# Replacing residues in a minibinder for a bacterial acetyltransferase

The target is a bacterial acetyltransferase: MKITETQANTQDAINLMEELSKSLEFITGDSGKNSFNSNDVSVPRSLFVVAYNEEGEAIGCGAIRPINEEVAEVKRMFAKTKAIGVGSEILHYLENGAKKLGYSALWLETRLINERAVRFYEKNGYHRISNYGKYVNKPEAVCFEKNIIMDLKGNY

The starting minibinder: SNFDDYDEETLNEQAEQLFEAIRGGASVEEIKRLMAEFERGMSPAQRERLLRLFKEAIQQNMFEQ

Computed backbone of the complex, before any changes:
């Protein structure tokens, strides 16, 4: 598997995000299109990636965008079912990218009904936080945080 | 007799067709239209079961806003 930093307007990125948006529409009632713009990852300290399998097929994507100097937000995470571990590898890539860009934490929101996503983030070391930003007073939303400041031992 | 057996197998097949429509690039409106066609003549319980099966098929993928 190869993770490539790309623009969100490439055909592979568009195709992946369209499948994601349709899936979210039917699972949660909210495609997520209004909460993400391709320009969000055209700004400084942002990142968009696509994962490719060994056949060159695009099998997942993800993004980070700045919330403030210390916090970036994870957006547009998608991994196809056949691609075991792809979601975790994309997320770890974005976490390392966020560290290099100088962030100390990653935040994200998903829907409580999106149980696969909730379990995925919990398994990857994210903990629940109070809802932030536009998610305040939205009981269907669950917000997560992971602190990404490495100590000098840097692993585990 | 055969209506319960056919209903479950048919519902599974319809749920898979809806999921494959997502993957094949159908618009949300086209998928909704196909759902409405499948739901014609269904009971409320059958409609709820179809929707659950469709969501289960989607949830084979990991996805996030």
């Amino acid at each position: 598997m190869k993770i490539t930093e790309t623009q969100a307007n490439t055909q592979d990125a568009i195709n992946l995000m369209e499948e994601l948006s349709k899936s979210l529409e039917f699972i949660t009632g909210d495609s997520g299109k209004n909460s993400f713009n391709s320009n969000d990852v055209s700004v400084p300290r942002s990142l968009f990636v696509v994962a490719y399998n060994e056949e060159g097929e695009a099998i997942g994507c993800g993004a980070i965008r700045p919330i403030n100097e210390e916090v970036a937000e994870v957006k547009r995470m998608f991994a196809k079912t056949k691609a075991i571990g792809v979601g975790s590898e994309i997320l770890h890539y974005l976490e390392n990218g966020a560290k290099k860009l100088g962030y100390s934490a990653l935040w994200l929101e998903t829907r409580l009904i999106n149980e696969r996503a909730v379990r995925f983030y919990e398994k990857n070391g994210y903990h629940r936080i109070s809802n932030y930003g536009k998610y305040v007073n939205k009981p269907e939303a669950v917000c997560f945080e992971k602190n990404i400041i490495m100590d000098l031992k840097g692993n585990y | 007799s055969n209506f319960d057996d056919y209903d479950e197998e048919t519902l599974n097949e319809q749920a898979e067709q809806l999921f494959e429509a997502i993957r094949g690039g159908a618009s949300v409106e086209e998928i909704k239209r196909l759902m409405a066609e499948f739901e014609r003549g269904m009971s409320p319980a059958q409609r709820e079961r179809l929707l659950r099966l469709f969501k289960e098929a989607i949830q084979q993928n990991m996805f996030e806003q």

All structures and outcomes here are computed predictions, and none has been checked by experiment.

## Step 1

Problem: Binder Q60, in helix 3, only grazes target T81 and R116. What does Q60N do?

Solution: It is predicted to strengthen binding and becomes the parent sequence. N60 hydrogen-bonds to target R116, although the backbone of binder Q59 stops doing so. The shorter amide may meet the arginine more easily.

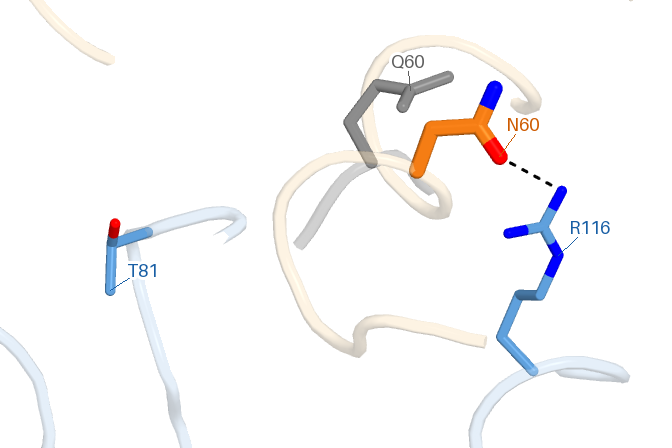
Q60N, with the old side chain gray, the new one orange, and target T81 and R116 blue. Each close-up shows one of several predicted models, with close polar atoms joined by dashes; the discussion ignores those that don't recur across predictions.

## Step 2

Problem: Binder K32, in helix 2, rests against target F26. Can K32R, which keeps the charge, do the same job?

Solution: The predicted loss is large, and K32 stays. No reliable binding arrangement emerges, so contacts cannot explain why.

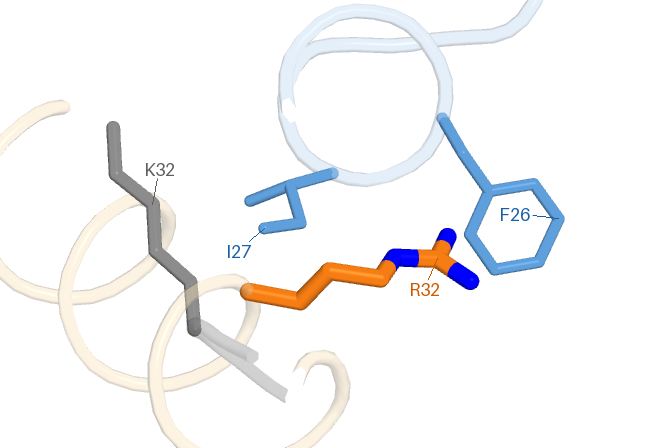
K32R with target F26 and I27.

## Step 3

Problem: Binder loop residue M62 lies against target S23 and F78. How does M62Y fare?

Solution: Computed binding goes down, and the replacement is set aside. Y62 touches target F78 and K80, but the binder shifts and its R23 loses bonds to target E19 and K80, which may outweigh the new packing.

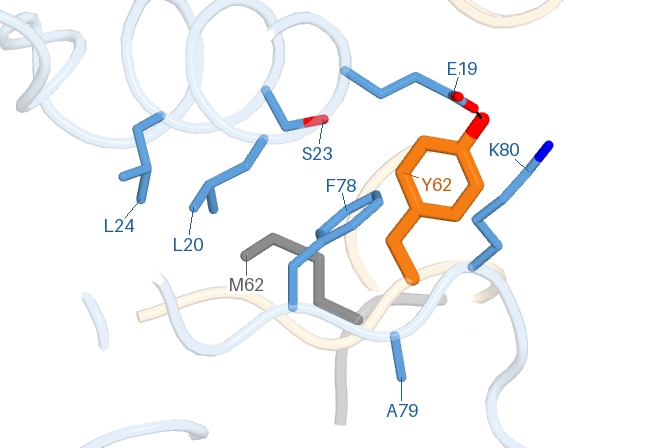
M62Y with target S23, F78 and K80.

## Step 4

Problem: Binder F54, in helix 3, contacts target F26. What follows from F54V?

Solution: The variant is predicted to bind far worse and is dropped. Its placement is uncertain, but valine is probably too small to replace the ring against target F26.

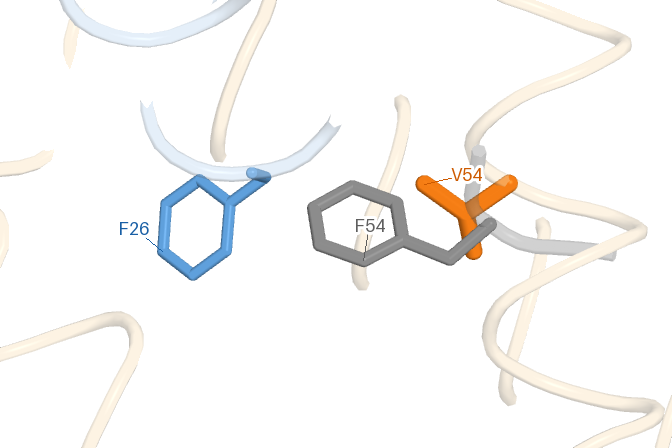
F54V overlaid on the earlier pose, with target F26.

## Step 5

Problem: F63, in the binder's strand, sits against target R116, A117 and F120. What about F63V?

Solution: Computed binding falls sharply, so F63 remains. The binder shifts, with V63 touching target F120 and bonding backbone to backbone with target A79. That bond apparently cannot make up for the lost ring.

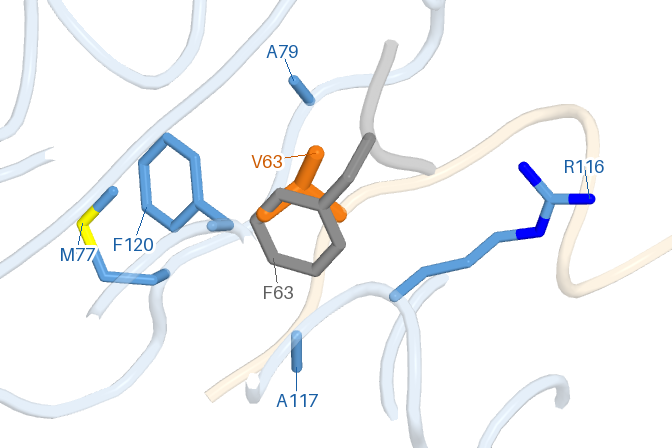
F63V with target A79, R116, A117 and F120.

## Step 6

Problem: Binder M62 contacts target S23 and F78, while strand residue E64 just brushes target K82 and I84. What do M62Y and E64V do together?

Solution: They give a predicted gain, and both enter the parent sequence. In a shifted pose, Y62 hydrogen-bonds to target E19 and touches F78 and K80. V64 nestles against target L20, L24 and F78, its backbone bonding to N114. Since M62Y alone is a predicted loss, E64V makes the difference, probably because valine suits this nonpolar patch better than a charged side chain.

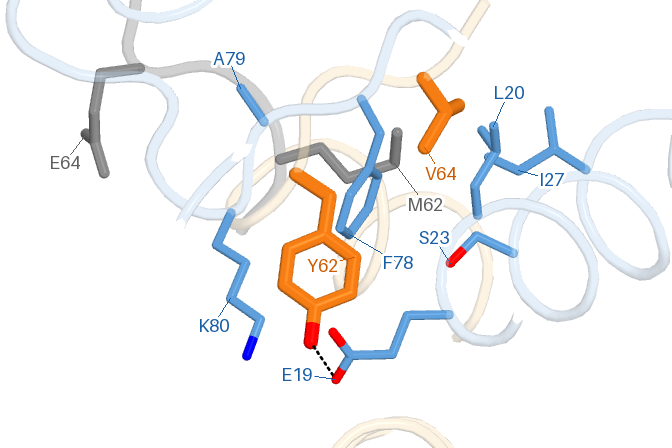
M62Y and E64V with target E19, L20, F78 and K80, the old binder overlaid on the new pose.

## Step 7

Problem: Binder R23, in helix 1, now scarcely reaches target E19. Does R23S matter?

Solution: Computed binding is about level, and the parent sequence stands. Serine also just grazes target E19, suggesting that this position contributes little in the current pose.

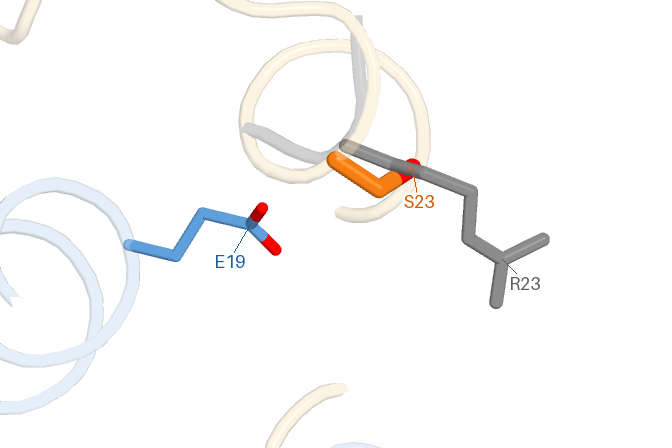
R23S with target E19.

## Step 8

Problem: Binder I22, in helix 1, lightly touches target E19, K22, S23 and F26. What does the bulkier I22W bring?

Solution: It is predicted to weaken binding greatly and is discarded. W22 presses on target K22, S23 and F26, but binder K32 and M35 leave F26, and binder G25 loses its backbone bond to K22. The large ring seems to displace its neighbours.

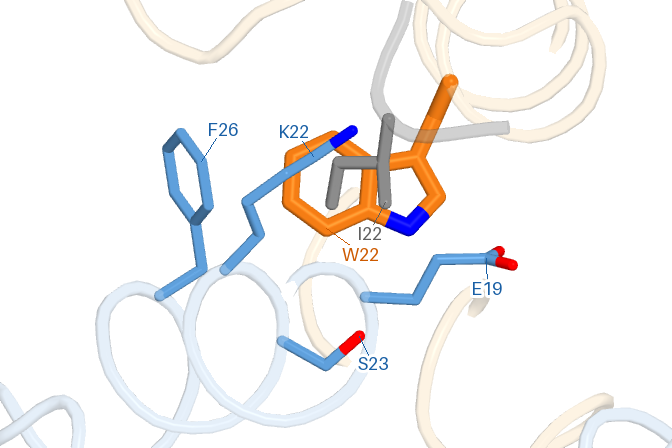
I22W with target K22, S23 and F26.

## Step 9

Problem: In binder helix 3, L51 grazes target F26, and Q59 lies against target I27 and R116. How do L51I and Q59R fare?

Solution: The pair is predicted to diminish binding and is left behind. R59 keeps the glutamine's contacts, I51 has no consistent partner, and binder K32 loses its salt bridge to target E25. Either replacement could be responsible.

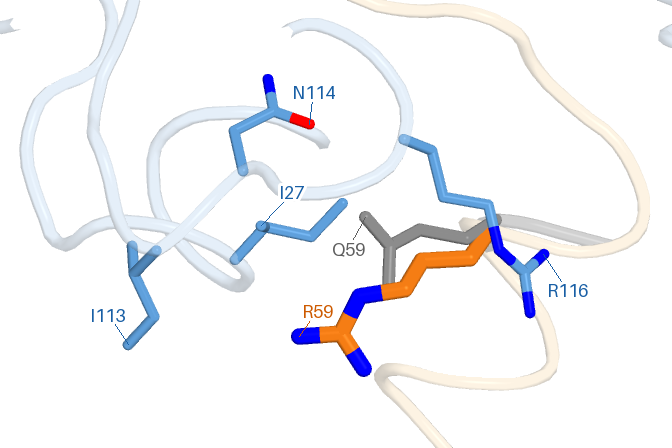
Q59R with target I27 and R116.

## Step 10

Problem: Binder F63 now sits among target M77, A117, F120 and Y121, its backbone paired with A79. What does the added hydroxyl of F63Y do?

Solution: The variant is predicted to bind worse, so F63 stays. Y63 keeps the backbone bond but packs against target A79, K82 and F120. The polar hydroxyl may fit poorly in the original, largely nonpolar pocket.

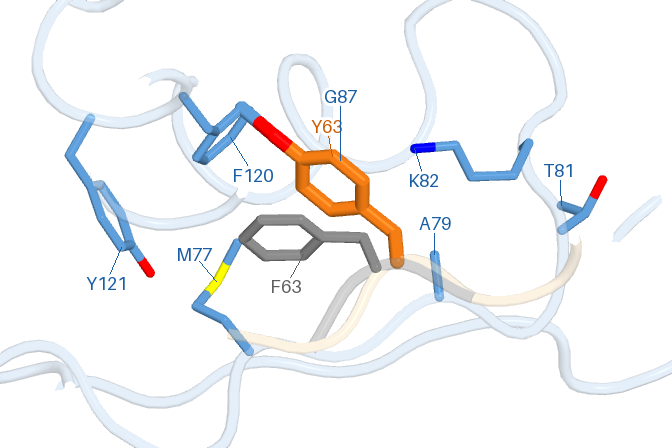
F63Y with target M77, A79, K82 and F120.

## Step 11

Problem: Binder Q59 touches target I27 and R116, and binder F63 fills the pocket by target F120. What happens with Q59R plus F63H?

Solution: Computed binding goes down, and neither is kept. R59 preserves the old contacts, while H63 retains only the backbone bond to target A79. Lost packing is a plausible cause, though Q59R may contribute.

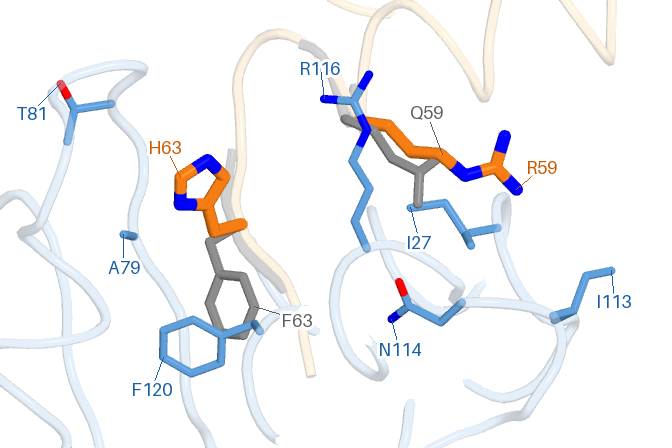
Q59R and F63H with target I27, A79, R116 and F120.

## Step 12

Problem: Binder K32 now forms a salt bridge with target E25 besides touching F26. What does K32R do in this setting?

Solution: Predicted binding is essentially unchanged, and K32 remains. Arginine makes the same contacts. The contrast with step 2 suggests that a replacement's effect depends on the surrounding sequence and pose.

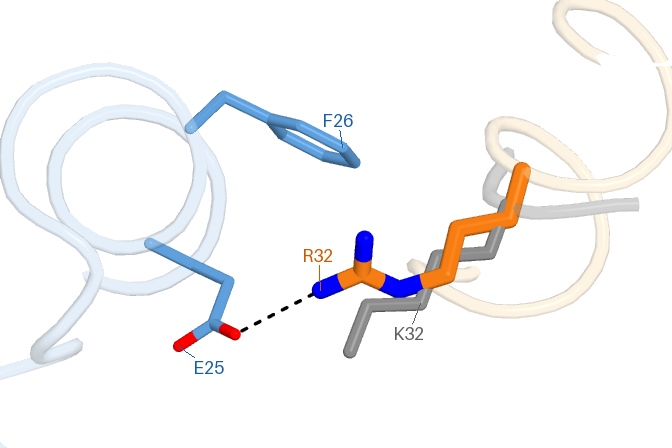
K32R with target E25 and F26.

## Step 13

Problem: Binder Y62 bonds to target E19 and touches F78 and K80, while binder F63 occupies its pocket. What comes of Y62F with F63V?

Solution: A large predicted loss rules out the pair. F62 takes over contacts with target A79 and F120, and V63 moves to target L24, F78 and N114. The strand appears to slip by one residue into a less suitable alignment.

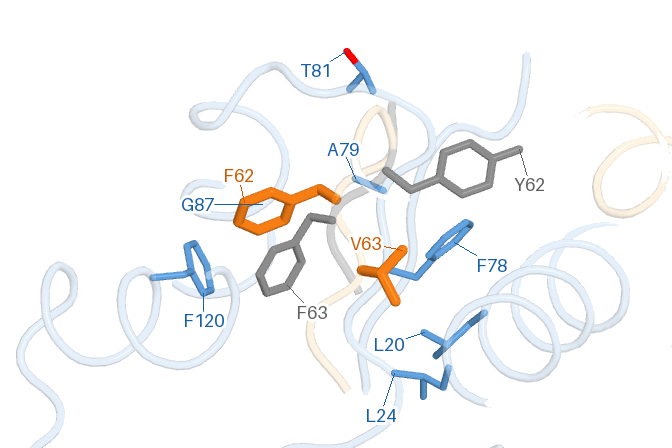
Y62F and F63V with target L24, F78, A79 and F120.

## Step 14

Problem: Binder N60 hydrogen-bonds to target R116, and binder Y62 to target E19. How do two positive charges, N60K and Y62R, change things?

Solution: Computed binding drops steeply, and both are rejected. R62 forms a salt bridge with target E19 and still touches F78 and K80, but K60 only skims target K82 and R116. The lost bond to R116 and repulsion from these basic residues may both matter.

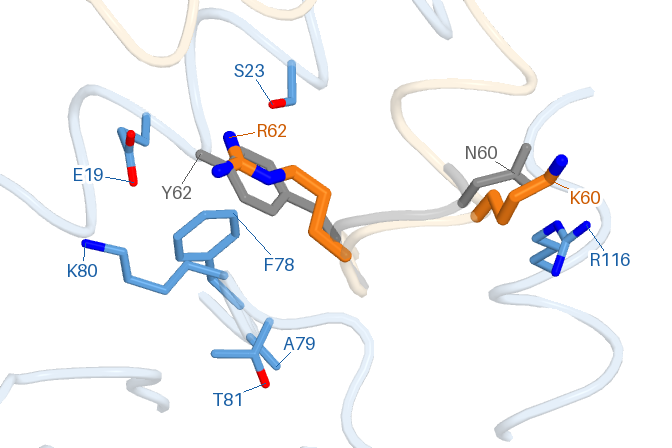
N60K and Y62R with target E19, K80 and R116.

## Step 15

Problem: Binder I58, in helix 3, leans on target S23 and I27. What is the effect of I58V?

Solution: It is predicted to weaken binding, so I58 stays. V58 has the same partners, but binder K32 loses its salt bridge and binder Q65 loses bonds to target V74 and T110. The smaller side chain may seat the helix differently.

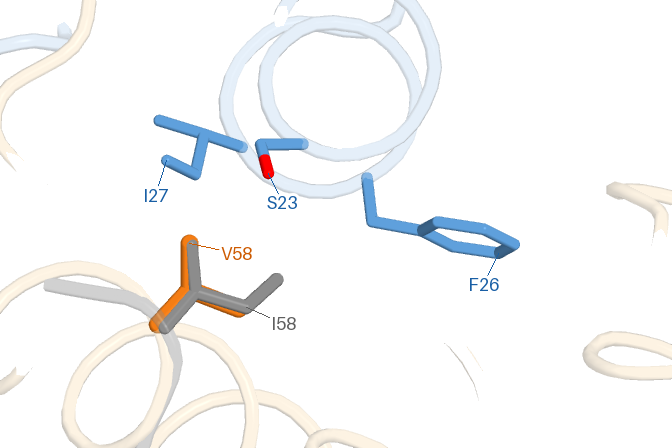
I58V with target S23 and I27.

## Step 16

Problem: Binder I31, in helix 2, contacts target F26, and binder Y62 bonds to target E19. What do I31L and Y62F yield?

Solution: The variant is predicted to bind far worse and is abandoned. Without a dependable pose, the effects of reshaping residue 31 and removing the hydroxyl remain unexplained.

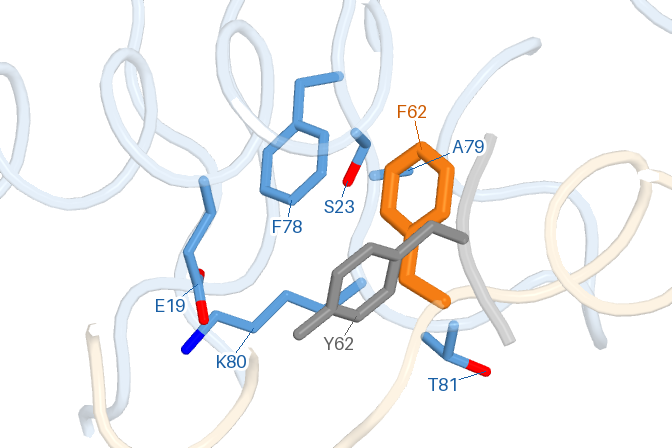
Y62F overlaid on the earlier pose, with target E19, F78 and K80.

## Step 17

Problem: With binder I31 against target F26 and binder F63 against target M77 and F120, what about I31L plus F63Q?

Solution: The predicted loss is large, and the parent sequence stands. The binder cannot be placed reliably. Polar glutamine probably suits the pocket poorly, but I31L, shared with step 16, is also suspect.

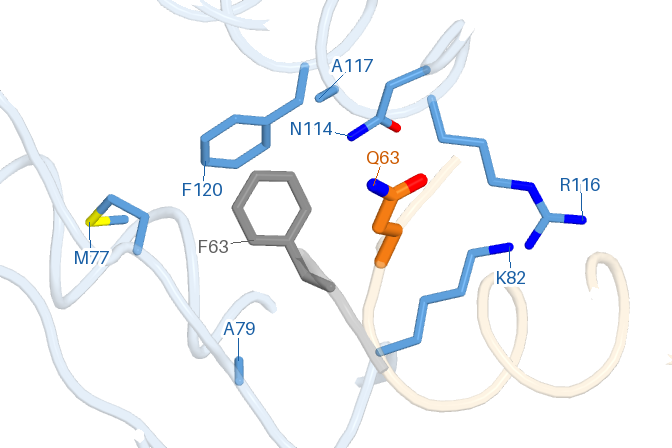
F63Q overlaid on the earlier pose, with target M77, A117 and F120.

## Step 18

Problem: Q65 ends the binder's strand, bonding to target V74, M77, E109, T110 and Y121. What does shortening it through Q65N do?

Solution: It is predicted to boost binding and joins the parent sequence. N65 gives up target V74 but keeps the other partners, now reaching T110 with its side chain instead of its backbone. Binder Y62 also gains packing against target E19. The shorter amide probably fits this site more neatly.

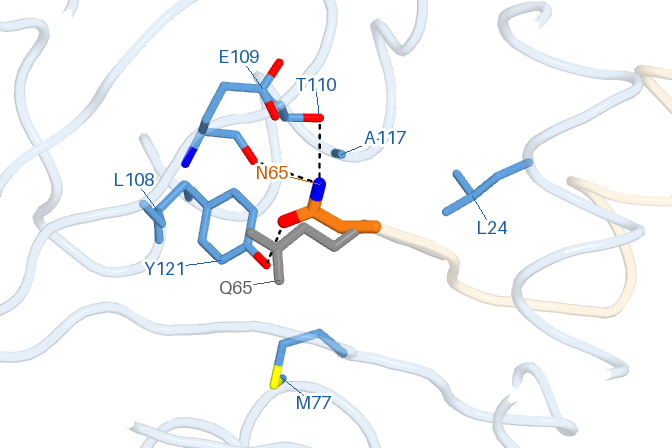
Q65N with target M77, E109, T110 and Y121.

## Step 19

Problem: Binder K55, in helix 3, lies across target F26 and I27. Does K55R make a difference?

Solution: Computed binding holds about steady, and K55 is retained. R55 hydrogen-bonds to the backbones of both target residues but packs only against I27, perhaps an even trade.

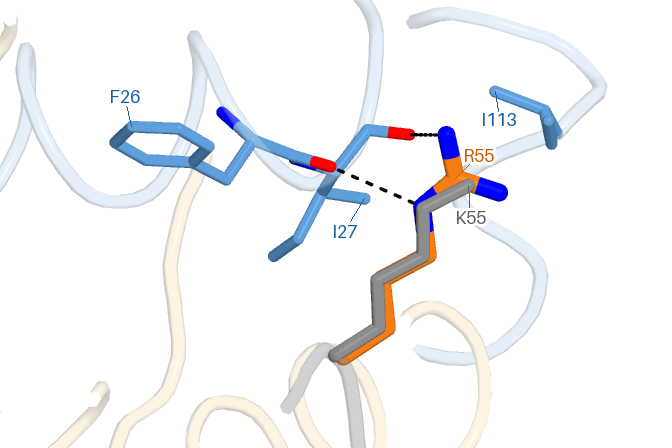
K55R with target F26 and I27.

## What the predictions favor

The best design comes from step 18. It carries Q60N, M62Y, E64V and Q65N, and is predicted to bind far better than the start, with a confidently modelled interface.

Its sequence: SNFDDYDEETLNEQAEQLFEAIRGGASVEEIKRLMAEFERGMSPAQRERLLRLFKEAIQNNYFVN

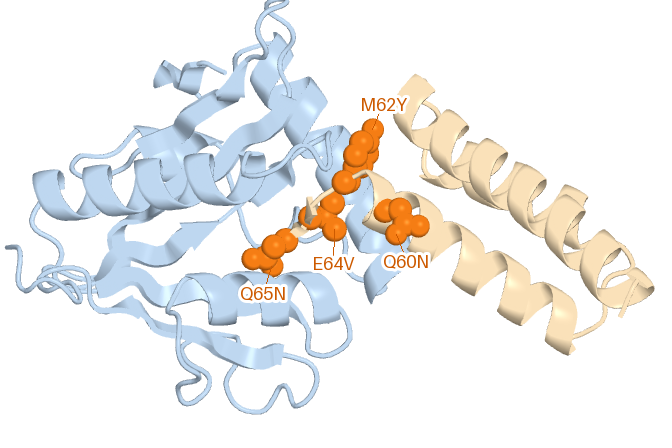
The final complex, with the target pale blue, the binder pale orange and the changed side chains as orange spheres.

The predictions favor a binder whose helices cover target F26 and I27, using I31, M35, F54 and I58, and whose terminal strand pairs with the backbone of target M77 and A79.

In and around that strand, they favor tyrosine at 62, reaching target E19 and F78, provided valine at 64 meets the nonpolar patch of target L20, L24 and F78. Position 63 does best with phenylalanine beside target F120 and Y121. Short amides suit position 60, facing target R116, and position 65, facing target T110 and Y121.

The predictions argue against shrinking binder F54, I58 or F63, adding polarity at 63, placing tryptophan at 22, or putting positive charges at both 60 and 62. Serine at 23 and arginine at 55 appear tolerated, whereas arginine at 32 depends on the rest of the design.